# An antibody Fv against an EthD domain-containing protein

The target was an EthD domain-containing protein from Sphingomonadaceae, possibly one domain of a longer chain. Its binding site joined a helical face, bearing methionines and charged side chains, to a proline-rich loop.

Target sequence: MILALNGPTQGDAAEAAFNRWYDETHLPELRAVEGIVSARRFRTLHGNTPYPYFAAYEVETDDLDAFMKTMMTSMGPFPPEFDKANSGNIVAMEITPD

Starting Fv: VH: DVQLQESGPSLVKPSQTLSLTCSVTGDSITSDYWSWIRKFPGNRLEYMGYVTYLGSTYYNPSLKSRISITRDTSKNQYYLDLNSVTTEDTATYYCANDDLDYWGQGTLVTVSA VL: DIVLTQSPATLSVTPGNSVSLSCRASQSIILALHWYQQKSHESPRLLIKYADDLESGIPSRFSGSGSGTDFTLSINSVETEDFGMYFCQQDFAYPLTFGGGTKLEIK

Folding the sequences together gives this model.
Amino acid sequence: MILALNGPTQGDAAEAAFNRWYDETHLPELRAVEGIVSARRFRTLHGNTPYPYFAAYEVETDDLDAFMKTMMTSMGPFPPEFDKANSGNIVAMEITPD
Amino acid sequence: DVQLQESGPSLVKPSQTLSLTCSVTGDSITSDYWSWIRKFPGNRLEYMGYVTYLGSTYYNPSLKSRISITRDTSKNQYYLDLNSVTTEDTATYYCANDDLDYWGQGTLVTVSA
Amino acid sequence: DIVLTQSPATLSVTPGNSVSLSCRASQSIILALHWYQQKSHESPRLLIKYADDLESGIPSRFSGSGSGTDFTLSINSVETEDFGMYFCQQDFAYPLTFGGGTKLEIK
Repeated sequence: MILALNGPTQGDAAEAAFNRWYDETHLPELRAVEGIVSARRFRTLHGNTPYPYFAAYEVETDDLDAFMKTMMTSMGPFPPEFDKANSGNIVAMEITPD
Repeated sequence: DVQLQESGPSLVKPSQTLSLTCSVTGDSITSDYWSWIRKFPGNRLEYMGYVTYLGSTYYNPSLKSRISITRDTSKNQYYLDLNSVTTEDTATYYCANDDLDYWGQGTLVTVSA
Repeated sequence: DIVLTQSPATLSVTPGNSVSLSCRASQSIILALHWYQQKSHESPRLLIKYADDLESGIPSRFSGSGSGTDFTLSINSVETEDFGMYFCQQDFAYPLTFGGGTKLEIK
């Protein structure tokens, strides 16, 4: 599981451009990466963190380092409307028993 | 091909404002994040911050409230202002794009009485 | 801030021999580690992105490896044009940070 916590730069136009880029460019790029099982975006409604949005990616891989390299190198350039300095990433392994 | 060139004074007195210009050719500054980096005597590099064409900025907390990065899209230029300089701000200043794969040639700024 | 520690500070090598330069991060940066060369009176030149991706136009004698916290730049059969400073740089978190550098000099 990967959580990408982020948001747009200031302004309504920047937010609209950020969401359009994310949905039309960024998610399709990441969905094409082998090992991505699902990719979904969320708008934060309540929380104690500074991130107005996040994306959740389910990942299945036998080699996490190889997957992370492919994922990191598969992304195109980030647009100026992406707030790069106010972003976070969590890479986590599922531990729920089944 | 993108080219960057720093310009400004090479000597600044303590307590004054260090002001530099980066001129970008070969691409519009509306296409990227634009950064300032400096290299101190002794080869230590410090990332100072960035500006976007929309005026959104990031500043390294190490510079506190002394730094301002601005742009003029009509001139395809962006600028560094560093206030209240001391001799410890003596460095070679570079402008660069977001990926730090295009750098200016660097300009040495000496802060001396 | 993420601290990048480069070692050794200076490497003396005879041309034709191979060397390895180390960069260690204070926390995991996954693969967000990049290598630069800087010769005297020049701007930094990007050699390698994402730990091991060689930039276009960089000689194949340069290679990178590592992930997480420990990274290595290798130069097979050093040439006289390779002498200078080498820096690692991370872009996993802001502020972006650089290592203290390794000076590669003729023995």

Numbering runs sequentially along each chain. The target's helical face spanned D65 to T73, and its loop P77 to A85. All structures and effects on binding came from computational prediction, and none was measured. Each round mutated the best design so far, called the reference.

## Round 1: heavy-chain Y53->L / light-chain Y94->E

Mutant Y53->L/Y94->E showed greatly diminished predicted binding. Heavy-chain Y53 had rested on target P80 and hydrogen-bonded to E81, while light-chain Y94 had covered target K84 and A85. The variant could not be placed reliably. Losing both rings may have left the loop poorly supported, although glutamate could in principle pair with lysine.

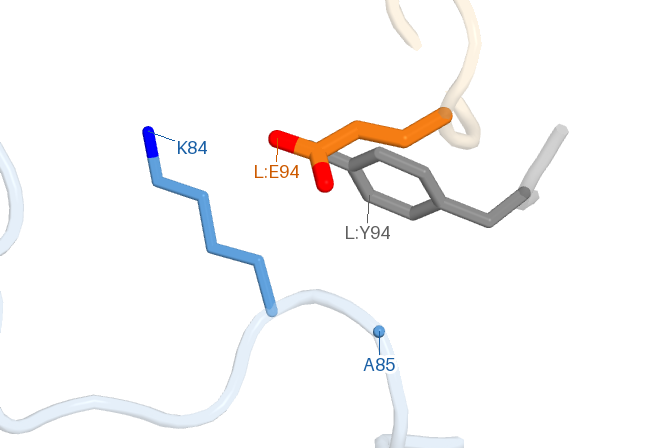
Light-chain Y94->E beside target K84 and A85, with the old side chain gray, the new one orange and target residues blue. The close-ups each come from a single predicted structure, whose polar contacts are dashed; the text goes by what most predictions agree on, which may be fewer bonds.

## Round 2: light-chain I30->V/Y94->I

Predicted affinity after I30->V/Y94->I was sharply reduced. Light-chain I30 had touched target M68 and M72, and valine offered one carbon fewer. Isoleucine at 94 was hydrophobic but lacked tyrosine's flat face and hydroxyl. No dependable pose emerged to separate the two effects.

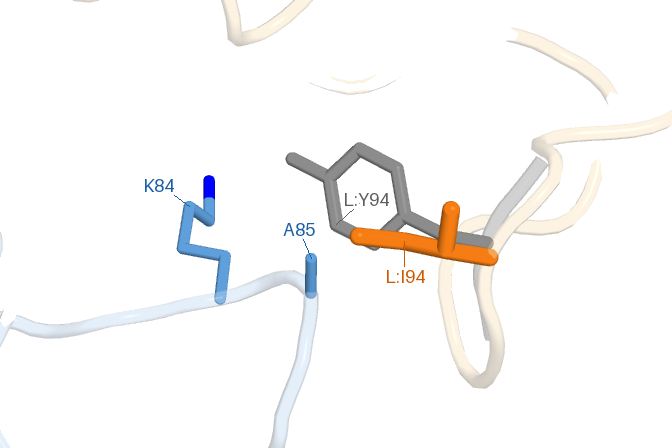
Light-chain Y94->I near target K84 and A85.

## Round 3: heavy-chain D98->W / light-chain I30->M

The D98->W/I30->M variant was predicted to be strongly detrimental, and its placement was uncertain. Heavy-chain D98 had formed a salt bridge with target K84, which bulky, neutral tryptophan could not reproduce. Methionine also replaced a branched side chain with a flexible one beside the target's methionines.

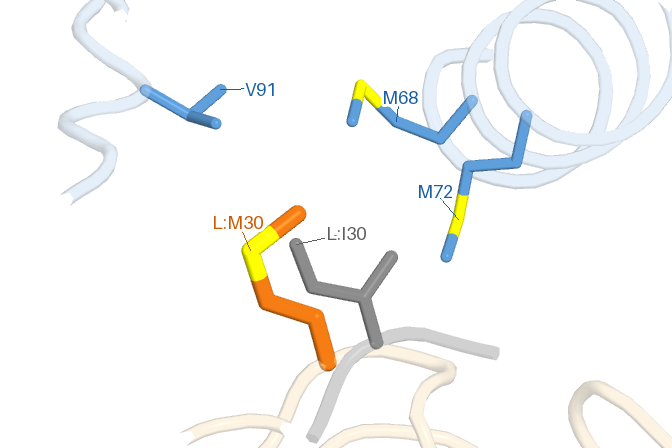
Light-chain I30->M with target M68, M72 and V91.

## Round 4: heavy-chain Y33->S/Y53->I / light-chain Y94->F

Mutant Y33->S/Y53->I/Y94->F lost much of its predicted binding. Heavy-chain Y33 had lain against target P79, P80 and K84 and hydrogen-bonded to the backbone of P79 and F82. The mutations removed two rings from the prolines and the hydroxyl from light-chain 94. Without a credible pose, no single loss could be blamed.

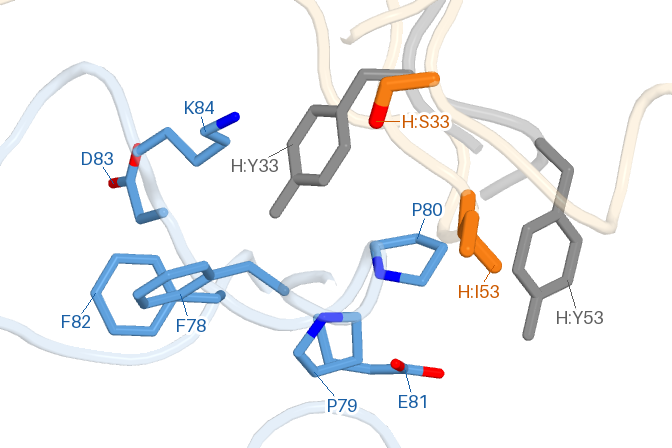
Heavy-chain Y33->S/Y53->I overlaid on the reference pose, along target F78 to K84.

## Round 5: heavy-chain S56->D / light-chain L31->R

Predicted affinity after S56->D/L31->R improved, and this variant became the reference. Light-chain L31 had contacted target M68, K69 and M72. Arginine instead lay along D65 and K69, forming a salt bridge with D65. Heavy-chain D56 kept serine's contact with target T9.

The new salt bridge plausibly outweighed several costs: R31 sat near the like-charged target K69, D56 sat near the like-charged target D83, and light-chain D53 lost its salt bridge to K69.

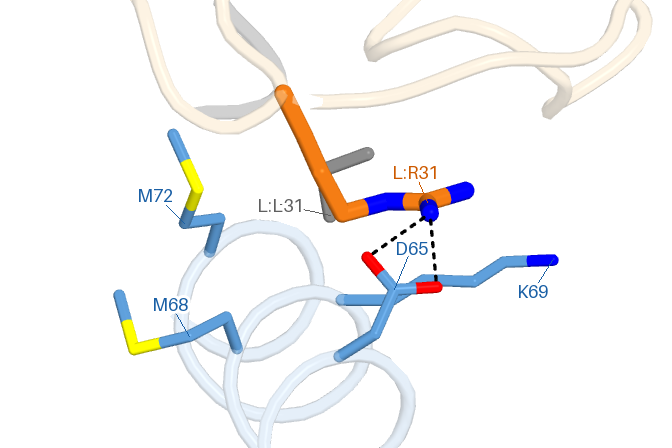
Light-chain L31->R among target D65, M68, K69 and M72.

## Round 6: heavy-chain Y58->S / light-chain Y50->F/D52->R

The Y58->S/Y50->F/D52->R variant was computed to be highly detrimental, with no trustworthy pose. Light-chain D52 had paired with target K69, so arginine probably exchanged attraction for repulsion. Heavy-chain 58 also lost the ring that covered target A85, and light-chain 50 lost its hydroxyl beside target M72 and T73.

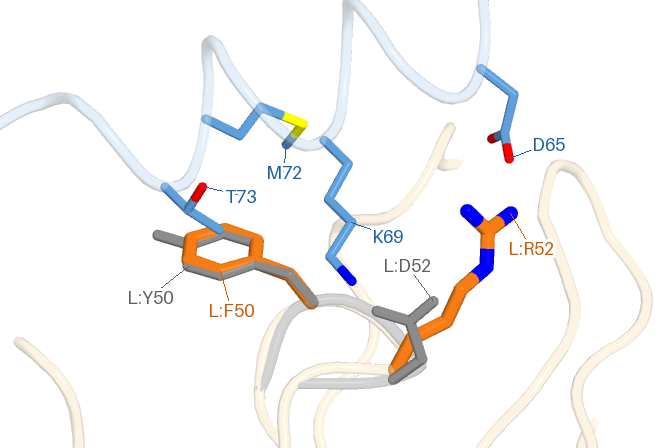
Light-chain Y50->F/D52->R overlaid on the reference pose, with target D65, K69, M72 and T73.

## Round 7: heavy-chain T30->G/Y58->Q

For mutant T30->G/Y58->Q, modelled binding fell steeply and the complex was poorly defined. Heavy-chain T30 had only grazed target P80, whereas Y58 had rested on target A85. Polar glutamine may have been a poor cover for that methyl group, though glycine could also have loosened CDR-H1.

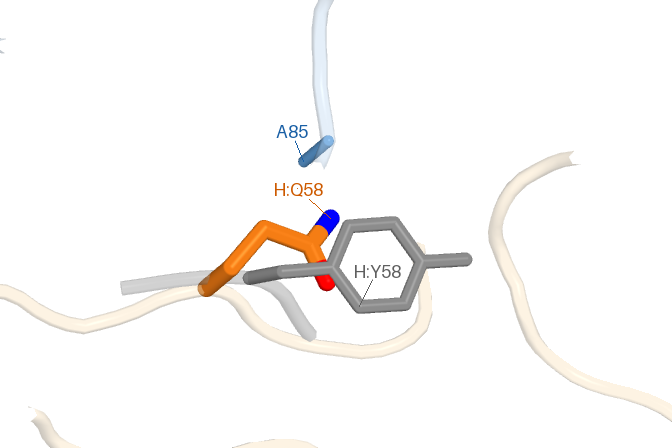
Heavy-chain Y58->Q beside target A85.

## Round 8: heavy-chain Y33->D / light-chain Y50->G

Expected affinity after Y33->D/Y50->G was reduced. Heavy-chain D33 formed a salt bridge with target K84 but gave up tyrosine's backbone hydrogen bonds and its contacts with F78, P79 and P80. Light-chain G50 no longer reached target M72 or T73.

Neighboring contacts shifted, and heavy-chain Y50 lost its hydrogen bond to target A85. The added ion pair apparently could not repay the loss of two rings.

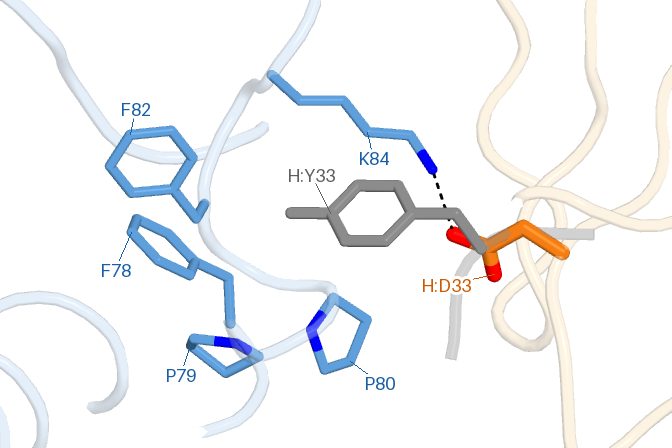
Heavy-chain Y33->D with target F78, P79, P80, F82 and K84.

## Round 9: heavy-chain Y53->V/D56->Y / light-chain Y50->G

The Y53->V/D56->Y/Y50->G variant was predicted to be detrimental. Heavy-chain Y56 kept the contact with target T9, removed the charge near D83 and hydrogen-bonded to the backbone of Q10. However, heavy-chain V53 lost hold of target P80 and E81, and light-chain G50 again left the helix untouched. These losses seemed to dominate, even though heavy-chain D32 and L54 now met P80.

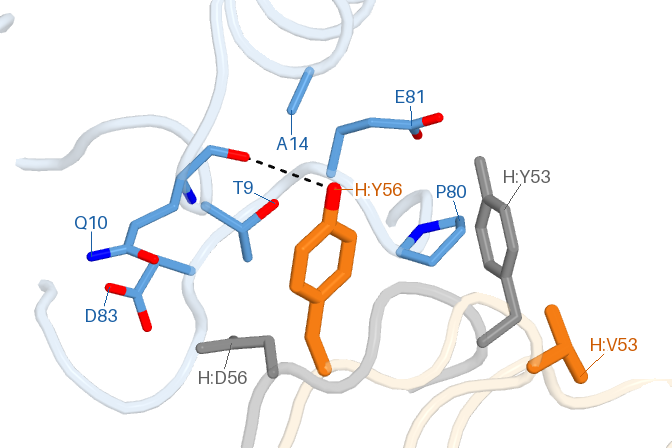
Heavy-chain Y53->V/D56->Y near target T9, Q10, P80, E81 and D83.

## Round 10: light-chain I30->D/A32->S

Mutant I30->D/A32->S had far weaker predicted binding and no reliable placement. Light-chain I30 had leaned on target M68, and A32 had brushed target M72. Both replacements brought polar groups toward methionines, where shedding bound water would probably earn little in return.

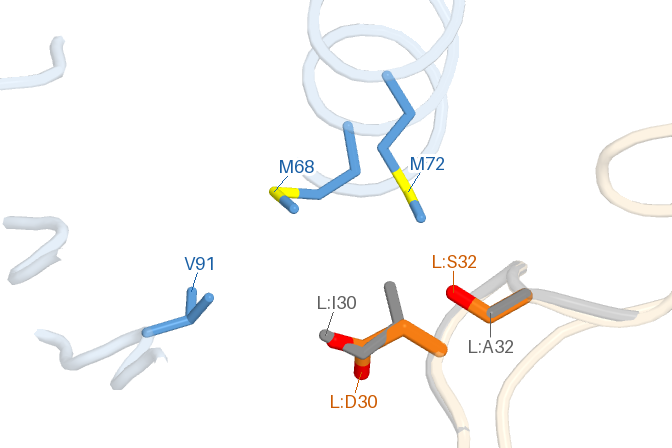
Light-chain I30->D/A32->S overlaid on the reference pose, with target M68, M72 and V91.

## Round 11: heavy-chain Y33->F/D56->S / light-chain Y50->V

Computed affinity after Y33->F/D56->S/Y50->V improved, making this the new reference. Heavy-chain F33 kept a ring against target P79, P80 and K84, while giving up the F78 contact and both backbone hydrogen bonds. Restoring heavy-chain S56 removed the charge near target D83. Light-chain V50, unlike glycine, still reached target M72 and T73, and light-chain R31 gained contact with M72.

Heavy-chain Y53 also lost its hydrogen bond to target E81. Nonpolar fit and relief of repulsion may therefore have mattered more than these hydrogen bonds, although no mutation was isolated.

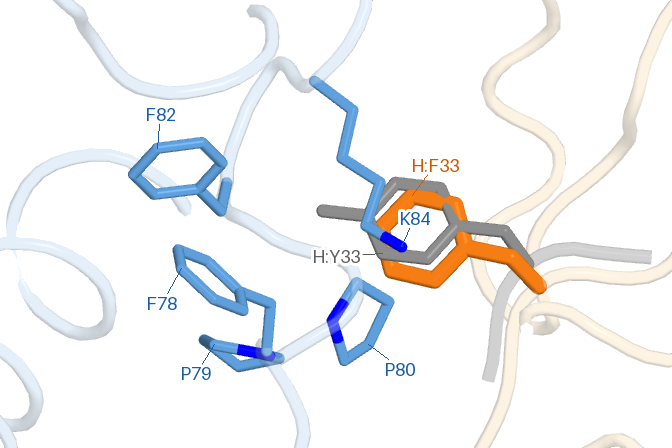
Heavy-chain Y33->F with target F78, P79, P80, F82 and K84.

## Round 12: heavy-chain D32->M/L54->I

The D32->M/L54->I variant was predicted to be beneficial and was carried forward as the reference. Heavy-chain D32 had made no consistent contact, whereas methionine reached target P80. Isoleucine at 54 retained leucine's contacts with target P80 and E81. Fuller nonpolar enclosure of the proline was a likely explanation, to which either mutation could have contributed.

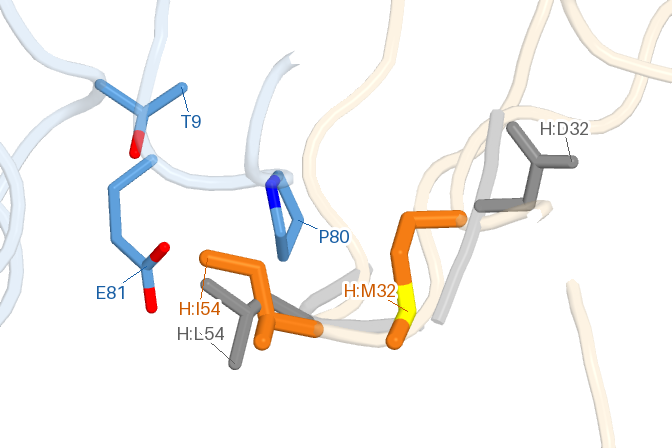
Heavy-chain D32->M/L54->I with target T9, P80 and E81.

## Round 13: heavy-chain I54->L / light-chain Y94->Q

Mutant I54->L/Y94->Q showed a large drop in predicted binding. Heavy-chain L54 touched the same target residues as isoleucine. Light-chain Q94, however, only skimmed target K84 and A85, and heavy-chain Y50 stopped resting on A85. This pointed to the missing tyrosine, though a cost from restoring leucine could not be excluded.

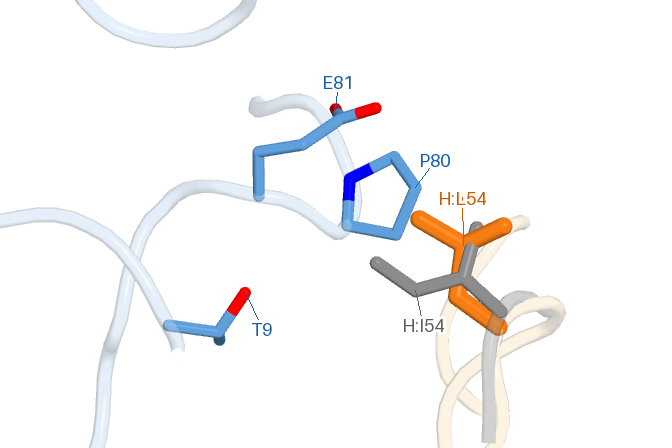
Heavy-chain I54->L with target T9, P80 and E81.

## Round 14: heavy-chain T52->V/I54->L / light-chain D52->H

Modelled affinity after T52->V/I54->L/D52->H was severely reduced, and the pose was unresolved. Valine kept the shape of heavy-chain T52 beside target P80 but removed its hydroxyl, and heavy-chain 54 again reverted to leucine. Histidine removed the negative charge with which light-chain D52 had held target K69, perhaps the costliest of the changes.

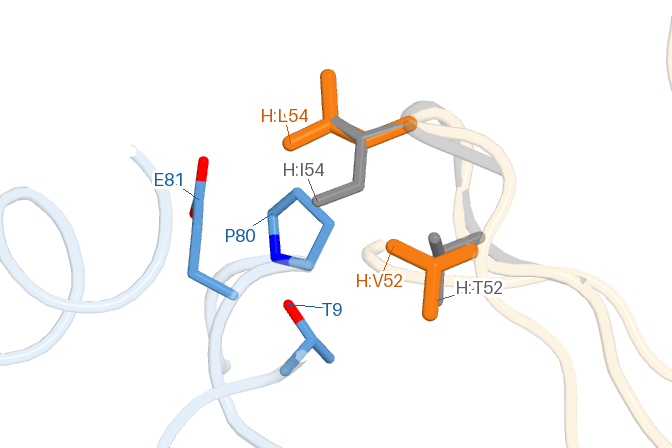
Heavy-chain T52->V/I54->L overlaid on the reference pose, with target T9, P80 and E81.

## Round 15: heavy-chain T30->I/Y58->F

The T30->I/Y58->F variant was predicted to be about neutral, so the reference stayed. Heavy-chain 30 lost only a marginal contact with target P77, and F58 covered target A85 as tyrosine had. Together with the serine and glutamine variants, this suggested that the ring at 58 mattered more than its hydroxyl.

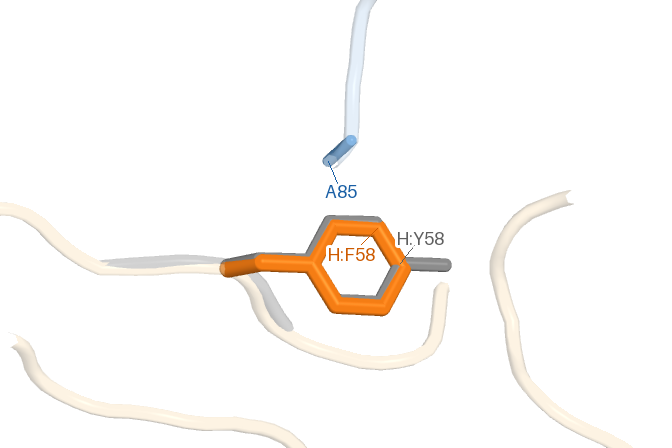
Heavy-chain Y58->F beside target A85.

## Round 16: heavy-chain I54->M / light-chain A32->T

For mutant I54->M/A32->T, predicted binding was diminished. Heavy-chain M54 held target P80 but lost E81, while light-chain T32 made firmer contact with target M72 than alanine had. Flexible methionine may have fitted less well, or threonine may have been too polar for its surroundings. The contacts did not settle the question.

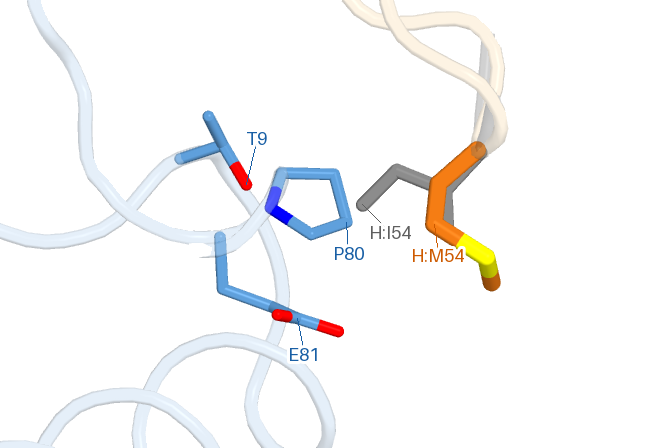
Heavy-chain I54->M with target T9, P80 and E81.

## Round 17: heavy-chain F33->R/Y50->G / light-chain D52->Y

Expected affinity after F33->R/Y50->G/D52->Y was greatly reduced, with no convincing pose. Arginine replaced the ring at heavy-chain 33 with a positive charge where target K84 had lain. Glycine removed heavy-chain Y50, which had touched target K84 and A85 and hydrogen-bonded to the latter's backbone. Light-chain Y52 could not form a salt bridge with target K69. Any of these could have contributed.

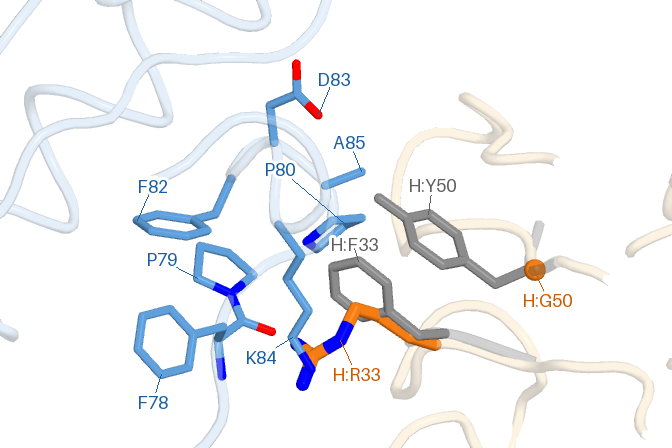
Heavy-chain F33->R/Y50->G overlaid on the reference pose, along target F78 to A85.

## The final design

The best design came from round 12 and carried heavy-chain D32->M/Y33->F/L54->I and light-chain L31->R/Y50->V. Its interface was modelled with confidence, and its predicted binding was far better than that of the starting Fv.

Final Fv: VH: DVQLQESGPSLVKPSQTLSLTCSVTGDSITSMFWSWIRKFPGNRLEYMGYVTYIGSTYYNPSLKSRISITRDTSKNQYYLDLNSVTTEDTATYYCANDDLDYWGQGTLVTVSA VL: DIVLTQSPATLSVTPGNSVSLSCRASQSIIRALHWYQQKSHESPRLLIKVADDLESGIPSRFSGSGSGTDFTLSINSVETEDFGMYFCQQDFAYPLTFGGGTKLEIK

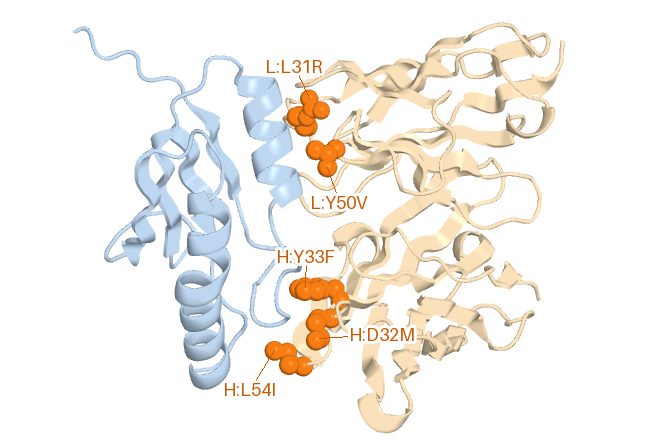
The final complex, with the target pale blue, the binder pale orange and side chains differing from the start as orange spheres.

## What this target wants from a binder

On the target's loop, the predictions favored a largely nonpolar enclosure of P79 and P80, built from heavy-chain M32, F33, T52 and I54. Around target K84 and A85 they favored aromatic rings at heavy-chain 50 and 58 and tyrosine at light-chain 94, with heavy-chain D98 supplying the countercharge. Small, neutral heavy-chain S56 suited the space by target T9 and D83.

On the helix, they favored hydrophobic light-chain I30 and V50 against target M68 and M72, respectively, and matched charges alongside: light-chain R31 for target D65, and light-chain D52 for target K69.

They disfavored removing the acids that paired with the target's lysines, placing polar groups against its methionines, stripping the rings from heavy-chain 33, 50, 53 or 58, and cutting light-chain 50 back to glycine. Every variant that replaced light-chain Y94 or I30 also fared poorly. Because mutations always came in combination, these preferences remained inferences for any single position.